Client: How does a binder hold a surface where exposed valine and tyrosine side chains sit among lysines and an arginine? It has to cover greasy groups while accommodating charged ones. My target is the heavy metal-binding protein HIP from oysters (Ostreidae).

The target sequence is: MHSDPLQNVVHGNRKVKPCHTKQGGGATGGKVLGDDVDMENIATTDAAGPGFVVYKTFVYDRVETNTGNGYDIKSGKFTAPESGHYVFHTSTTAYDKSYSIIEIVKNNKLVDVALADANDHNDRAAASTMTILSLAKGDTVLVRAGAYYSGYYLETSQYTRMSFSGFKLA

The starting minibinder, 82 residues long, is: NELEEIKKKMESNLADEPIEFNEKSTENKKMVVKNVLGGIDDDKILEEFVEKMDKKLDPKKELISRSELIDAMLEAYKEILL

Co-folded model of the target and the binder:
């Protein structure tokens, strides 16, 4: 029994079902951190190695969350679905004897870097970085390889994940 | 034929998006050439590539396209190695 139909039965009237327009994102006011726009993405394939592409955009093709639908697994780009301040984080592991600069890019402009450097040793080295960015709706953010790299590959496996995460601050 | 083969190699080693090439240090520019062209480890040759590319590219452009970079690098290849 609907709340309205009970009233209708008593008076013989039947109310029209509520109709409302759905909106993406979370509610305004009183929302918790990351409620309306977030993403957590993991690469399922090692990066780099022979045939490494300078400035290649990394694609984090396993989507754990993508609230607001900002992340596009075809392009590897996050497009801000609304203006605001966003937190982004990326984690990368260089395999033995490997290194790479990892770049976070906003609208084709470099905004942050990390270096995963196992160049001189036979065990892995991990690096991560977090950046906070003011974005206008439609701004893009991505993670790419820089021009500084060598060795075998950047690893994603059951032991370490190449990841790209983010959320809009409340 | 050799030029076409080298151009295809450059195209396979450089991503599609434009980059801030003019703002990069000479050392960073050398690394771009080294990794896009491949097979050149001589620092003086890499520096000569960067010098010729800088003369070809418009220094006022904030972003340089993939095709602009490849064309500049290919022209430098012709002048330095051929």
């Amino acid at each position: 029994m609907h709340s309205d139909p009970l009233q209708n039965v008593v008076h013989g009237n039947r109310k029209v079902k509520p109709c409302h327009t759905k909106q993406g994102g979370g509610a305004t006011g009183g929302k918790v951190l990351g409620d309306d726009v977030d993403m957590e993405n993991i690469a399922t394939t090692d990066a780099a190695g022979p045939g490494f592409v300078v400035y290649k955009t990394f694609v984090y093709d396993r989507v754990e969350t993508n609230t607001g639908n900002g992340y596009d697994i075809k392009s590897g780009k996050f497009t801000a679905p609304e203006s605001g301040h966003y937190v982004f984080h990326t984690s990368t592991t260089a395999y033995d004897k490997s290194y790479s600069i990892i770049e976070i890019v906003k609208n084709n402009k470099l905004v942050d870097v990390a270096l995963a450097d196992a160049n001189d040793h036979n065990d892995r080295a991990a690096a991560s970085t977090m950046t906070i960015l003011s974005l206008a709706k439609g701004d893009t953010v991505l993670v790419r390889a820089g021009a500084y790299y060598s060795g075998y590959y950047l690893e994603t496996s059951q032991y370490t994940r190449m990841s790209f995460s983010g959320f809009k601050l409340a | 034929n050799e030029l076409e083969e080298i151009k295809k190699k450059m195209e396979s080693n450089l991503a599609d998006e434009p980059i801030e090439f003019n703002e990069k240090s000479t050392e960073n520019k050398k690394m771009v050439v080294k990794n896009v062209l491949g097979g050149i480890d001589d620092d003086k040759i890499l520096e000569e590539f960067v010098e010729k590319m800088d003369k070809k590219l418009d220094p006022k452009k904030e972003l340089i396209s993939r095709s602009e970079l490849i064309d500049a690098m290919l022209e430098a290849y012709k002048e330095i190695l051929l």

Consultant: Every structure and binding outcome here is a computed prediction, with no experiment behind it. In the starting model, the binder's first two helices and the loop between them meet target V54, Y55, A147 and Y148. That loop and a later one also reach target N108, K109 and L110. Each candidate is built on and compared with the best design so far, called the reference.

Client: Binder L14, in the first loop, rests against target V54. Is predicted binding enhanced by L14→V?

Consultant: No, it is diminished in the prediction, so leucine stays. The candidate has no reliable bound arrangement to inspect. Valine is shorter and branches closer to the backbone, so it may fit this spot less well.

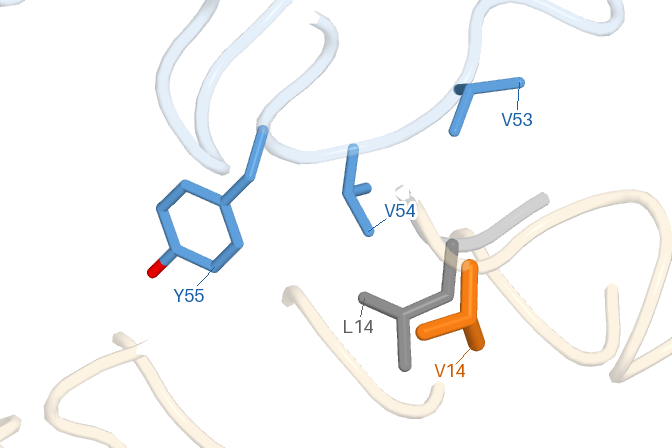
L14→V near target V53, V54 and Y55, with the old side chain gray, the new one orange and target residues blue. Throughout, dashed lines are the polar contacts of just the one model drawn; the text counts only contacts that most of the models share.

Client: Binder N28, in helix 2, only grazes target Y55 and A147. Could N28→T cost the binder some grip?

Consultant: No, the predicted grip tightens, and this becomes the reference. Threonine grazes the same residues, while binder K24 stops resting on target Y55. The contacts don't explain the gain.

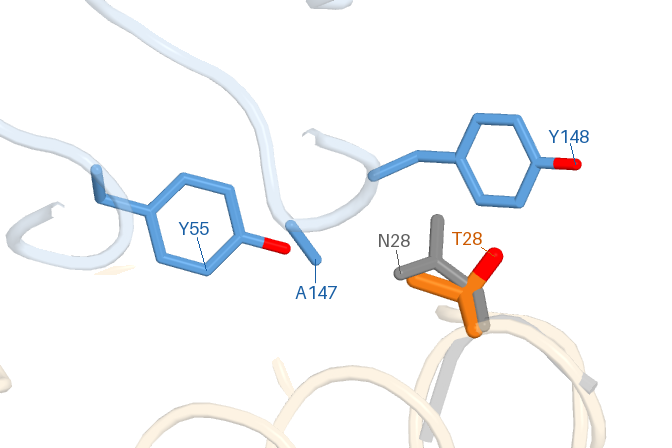
N28→T beside target Y55, A147 and Y148.

Client: Binder V32, also in helix 2, leans on target Y55. Might V32→A be expected to bind more poorly?

Consultant: Yes, poorer binding is expected, and valine is kept. Alanine merely brushes target V54 and A147. It is probably too short to cover the tyrosine ring.

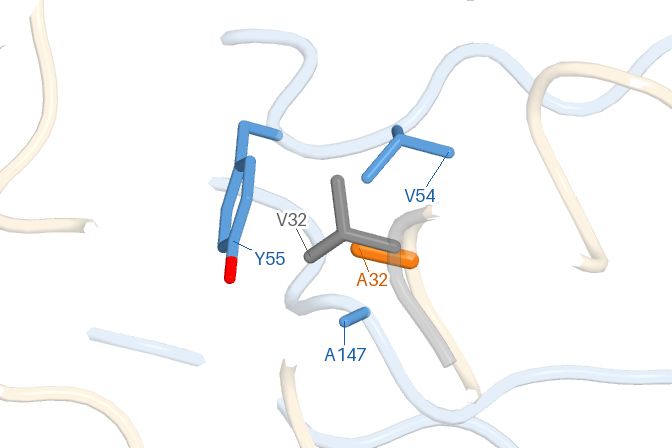
V32→A with target V54, Y55 and A147.

Client: Binder N13, in helix 1, shares a backbone hydrogen bond with target V54, and loop residue E17 forms a salt bridge with target K77. Does N13→Y + E17→K enhance binding?

Consultant: No, predicted binding is greatly diminished, and both edits are dropped. No dependable placement emerges. Lysine might repel target K77, but the bulky tyrosine could also be responsible.

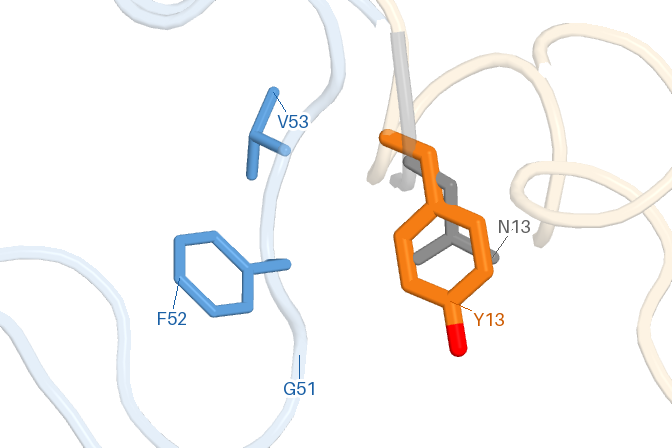
N13→Y, laid onto the reference's pose, near target G51, F52 and V53.

Client: Binder E17 pairs with target K77, while E62, in the later loop, lies against target K109 and forms a salt bridge with it. Could E17→Q + E62→I loosen the grip?

Consultant: Yes, the modelled grip loosens sharply, so the reference stands. Glutamine hydrogen-bonds to target T57, R144 and the Y55 backbone, and rests against R144, but isoleucine finds no lasting contact. The binder shifts, and its E20 loses a hydrogen bond to the backbone of target L110. The new bonds apparently cannot make up for what is lost, including both charge pairs.

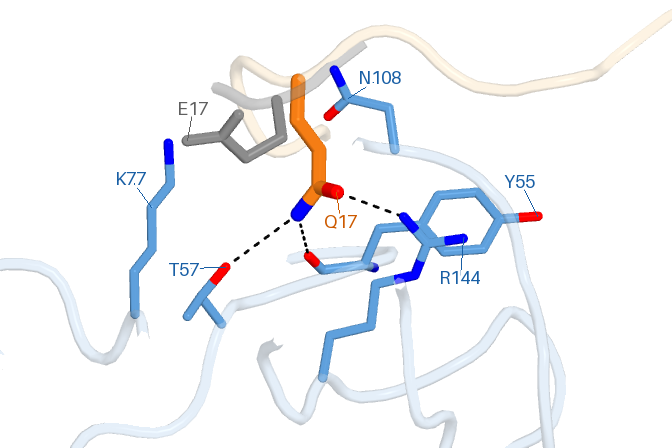
E17→Q among target Y55, T57, K77, N108 and R144.

Client: Binder I19, in the first loop, sits against target Y55. Might I19→M bind more poorly?

Consultant: Yes, much poorer binding is expected, and isoleucine remains. Methionine still meets target Y55, but binder V32 loses that contact, and binder E20 loses its bond to target L110. Perhaps the stiffer, branched isoleucine holds the loop in shape.

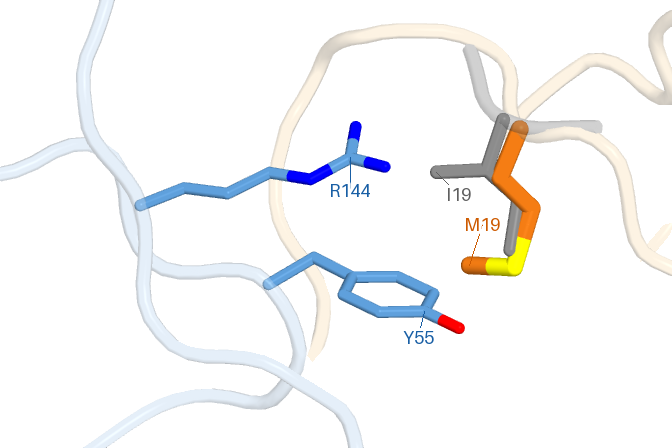
I19→M beside target Y55 and R144.

Client: In the same loop, binder E17 pairs with target K77, and binder K24 lies near the similarly positive target R144. Is binding enhanced by E17→D + K24→L?

Consultant: Yes, predicted binding is enhanced, and both edits enter the reference. Aspartate keeps the salt bridge, and leucine lightly touches target Y55. Relief of charge repulsion is a plausible reason, although the shorter acid may contribute too.

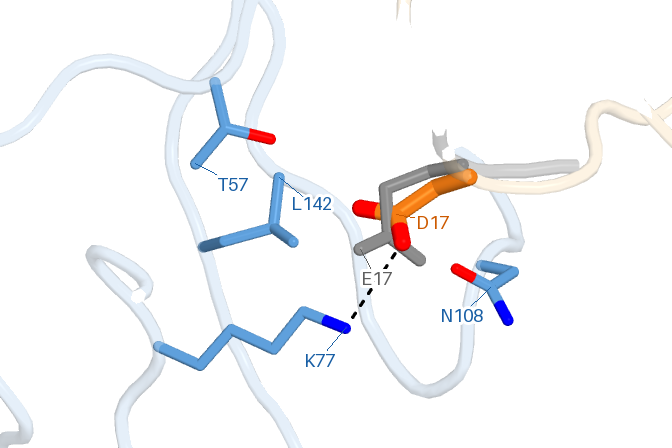
E17→D with target T57, K77, N108 and L142.

Client: In this new reference, binder I19 still contacts target Y55. Could I19→M cost grip here?

Consultant: Yes, the computed grip again loosens greatly, and the edit is discarded. Methionine keeps the tyrosine contact, and this time no neighboring contacts disappear. The earlier losses are therefore unlikely to be the whole explanation, and side-chain shape or flexibility may matter more.

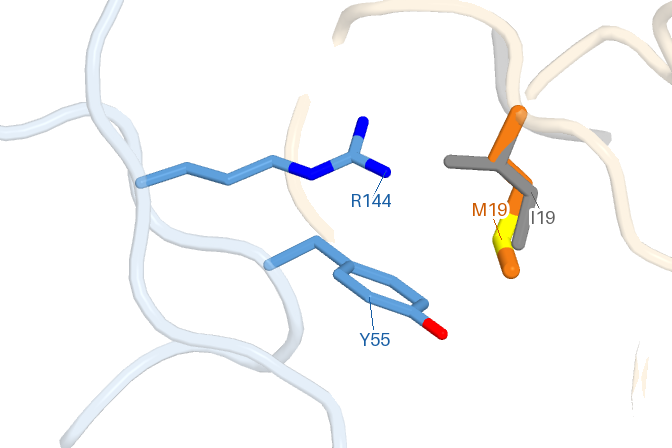
I19→M in the updated reference, near target Y55 and R144.

Client: Binder A15, in the first loop, bonds backbone to backbone with target V54 and lies against target Y55, which binder L24 skims. Might A15→E + L24→Y bind more poorly?

Consultant: Yes, far poorer binding is expected, so neither is kept. Glutamate retains the backbone bond and contacts target V53 and Y55, while the new tyrosine rests on Y55 and hydrogen-bonds to it. These added contacts don't account for the loss, though pressing a charge against nonpolar groups could be costly.

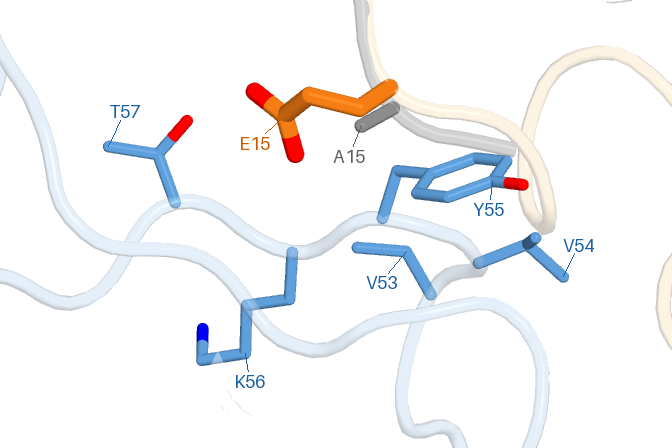
A15→E alongside target V53, V54, Y55, K56 and T57.

Client: Binder loop residue E20 lies along target K109 and bonds to the L110 backbone. Binder M31, in helix 2, covers target A147 and Y148. Is binding enhanced by E20→N + M31→Y?

Consultant: No, it is predicted to fall steeply, and the reference holds. Tyrosine covers the same pair and asparagine still meets target K109, but the L110 bond goes, as does binder D17's salt bridge to target K77. Those polar losses may explain the drop, though neither edit can be singled out.

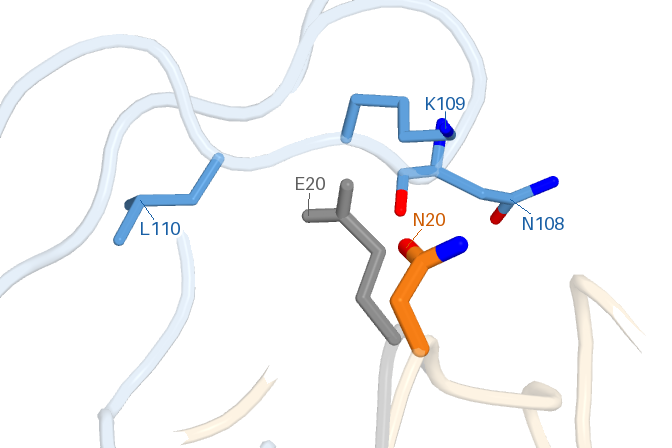
E20→N by target N108, K109 and L110.

Client: Binder D17 pairs with target K77, and binder E20 meets target K109 and L110. Could D17→G + E20→R weaken the hold?

Consultant: Yes, the predicted hold is far weaker, so both acids stay. The binder cannot be placed with confidence. Removing these negative charges and adding a positive one probably suits the nearby target lysines poorly, and glycine may also slacken the loop.

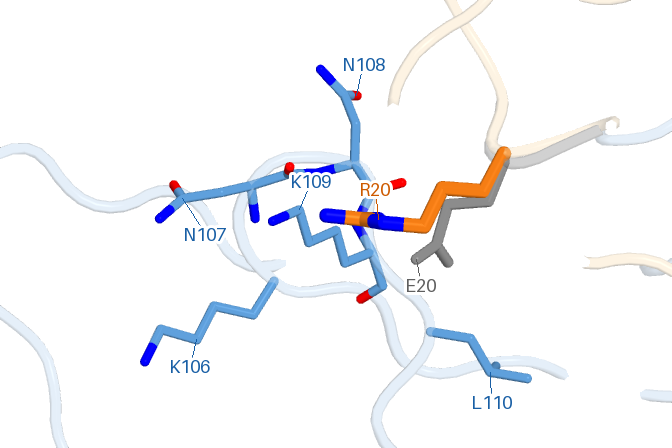
E20→R, laid onto the reference's pose, near target K106, N107, N108, K109 and L110.

Client: Binder A15 meets target V54 and Y55, and binder M31 spans target A147 and Y148. Might A15→F + M31→I bind less well?

Consultant: Yes, poorer binding is expected, and the pair is set aside. Phenylalanine keeps the backbone bond and spreads over target V53, Y55, K56 and T57, while isoleucine reaches only A147. Crowding by the ring or loss of the target Y148 contact could be the cause.

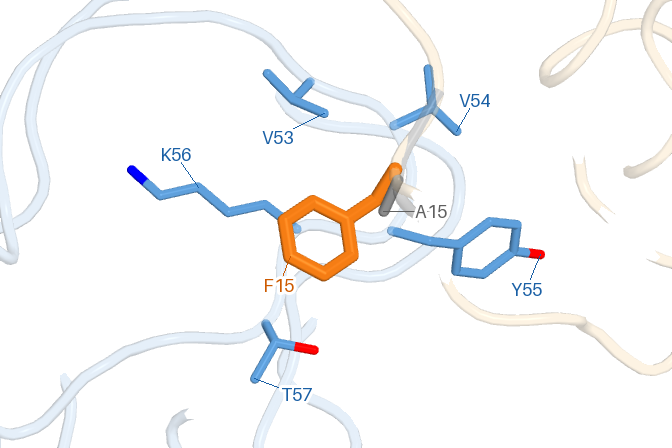
A15→F against target V53, V54, Y55, K56 and T57.

Client: Binder A15 has those same contacts with target V54 and Y55, whereas R66, in helix 4, has no persistent target partner. Is binding enhanced by A15→G + R66→K?

Consultant: Yes, modelled binding is enhanced, making this the reference. Glycine gives up target Y55 but keeps the backbone bond, and binder V32 and N35 now settle against target V54. Lysine has no lasting target contact either. Removing the methyl group may let helix 2 sit closer, but the two edits' effects cannot be separated.

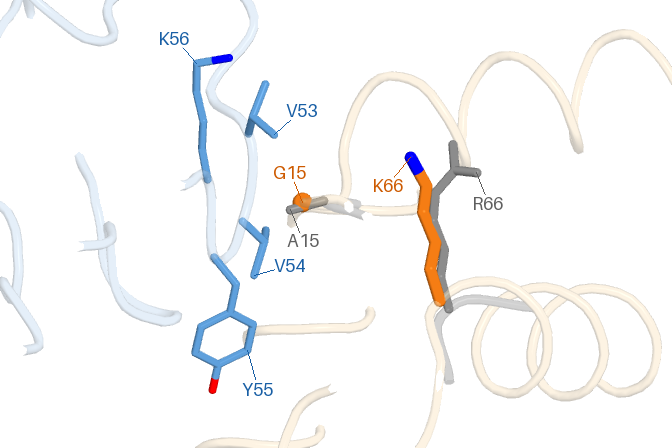
The A15→G + R66→K candidate, with target V53, V54, Y55 and K56.

Client: Binder D17 now hydrogen-bonds to target T57 besides pairing with K77. Binder L63, in the later loop, rests on target N108. Could D17→F + L63→Y cost some grip?

Consultant: Yes, the predicted grip loosens greatly, and neither edit survives. Phenylalanine lies against target T57, K77 and L142, and tyrosine against N108 and K109. Target K109 also switches its salt bridge from binder E62 to E20. Aromatic contact seems a poor substitute for the earlier polar arrangement.

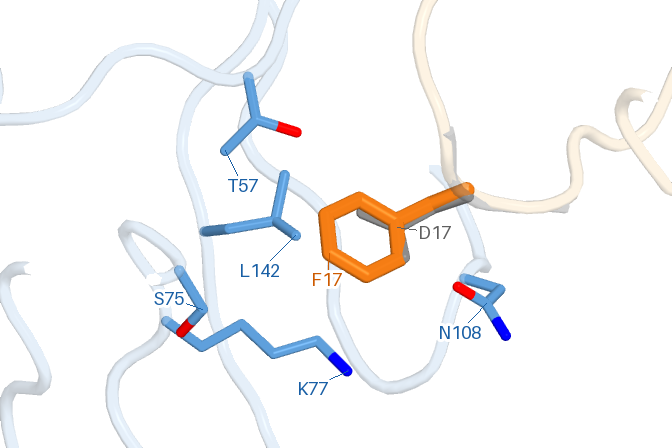
D17→F among target T57, S75, K77, N108 and L142.

Client: Binder S67, in helix 4, makes no sustained contact with the target. Might S67→D bind more poorly?

Consultant: No, binding is expected to be similar, so the reference is unchanged. Aspartate finds no target partner either, which probably explains the indifference.

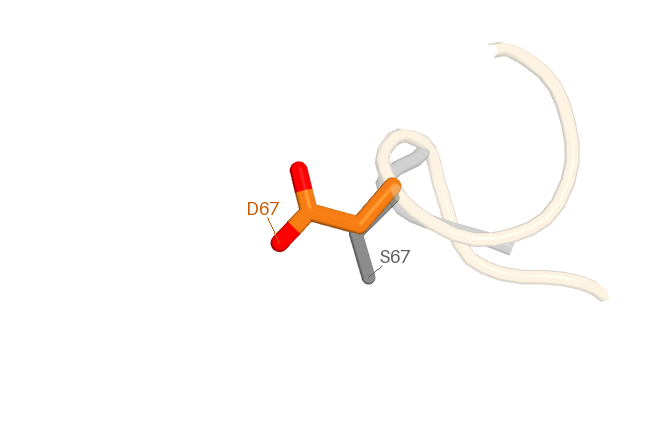
S67→D, with no target residue close enough to draw.

Client: Back in the first loop, binder L14 sits against target V54. Does L14→N enhance binding?

Consultant: No, computed binding is severely diminished, and leucine is retained. There is no trustworthy bound structure. Together with the valine result, this suggests that both leucine's shape and its nonpolar character matter.

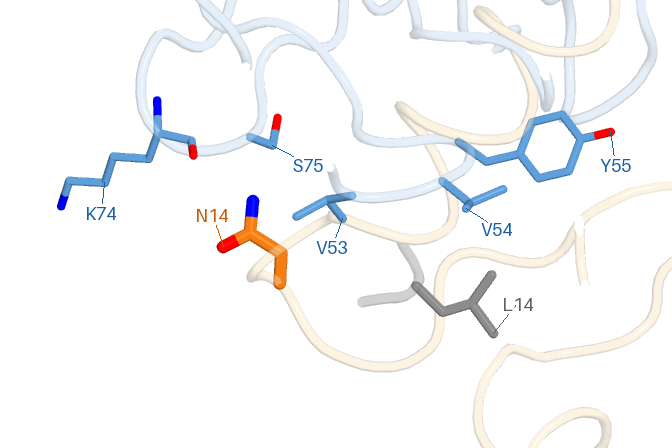
L14→N near target V53, V54, Y55, K74 and S75.

Client: Binder M31 covers target A147 and Y148. Could M31→E cost the binder some grip?

Consultant: No, the predicted grip stays about as before, and the reference keeps methionine. Glutamate loses target A147 but still lies against Y148, perhaps using the nonpolar stem of its side chain.

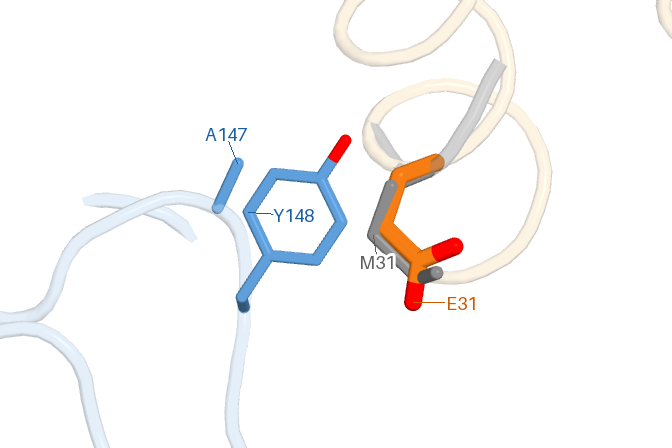
M31→E beside target A147 and Y148.

Client: Neither binder E47, in helix 3, nor I64, in the later loop, consistently touches the target. Might E47→D + I64→L bind more poorly?

Consultant: No, similar binding is expected, and the edits are not adopted. Neither new residue engages the target, so these conservative swaps probably leave the interface alone.

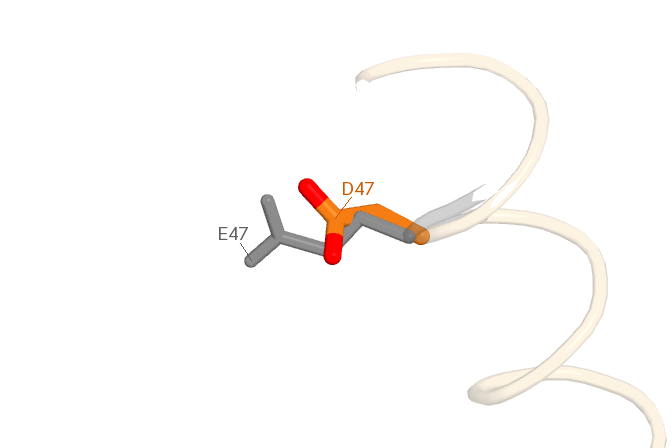
E47→D, with no target residue within drawing range.

Client: Which design comes out best overall?

Consultant: The one carrying A15→G + E17→D + K24→L + N28→T + R66→K. It is predicted to bind far better than the start, with a confidently modelled interface in which binder T28 now rests on target Y148.

Its sequence is: NELEEIKKKMESNLGDDPIEFNELSTETKKMVVKNVLGGIDDDKILEEFVEKMDKKLDPKKELISKSELIDAMLEAYKEILL

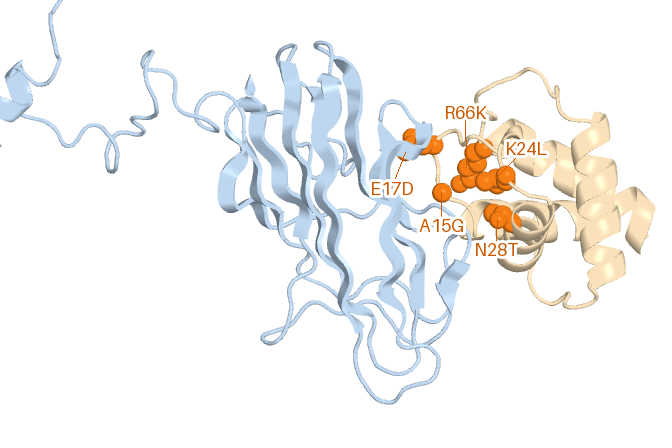
The final complex, with the target pale blue, the binder pale orange and side chains that differ from the start as orange spheres.

Client: What does this target want from a binder?

Consultant: The predictions favor a closely fitted nonpolar cover over target V54 and Y55. In the binder, that means leucine at 14, isoleucine at 19 and valine at 32, supported by V36 and by backbone hydrogen bonds from positions 13 and 15. Binder T28, M31 and N35 meet target A147 and Y148, with glutamate tolerated at 31.

Around that patch, they favor acids at binder 17, 20 and 62, facing target K77 and K109. They also lean toward a tiny residue at 15 and an uncharged one such as leucine at 24, although all these preferences come from combined edits.

They argue against shrinking binder 14 or 32, making 14 polar, or putting methionine at 19. Candidates that enlarge 15 or give up the interface acids are also predicted to bind more poorly, even when they add contacts.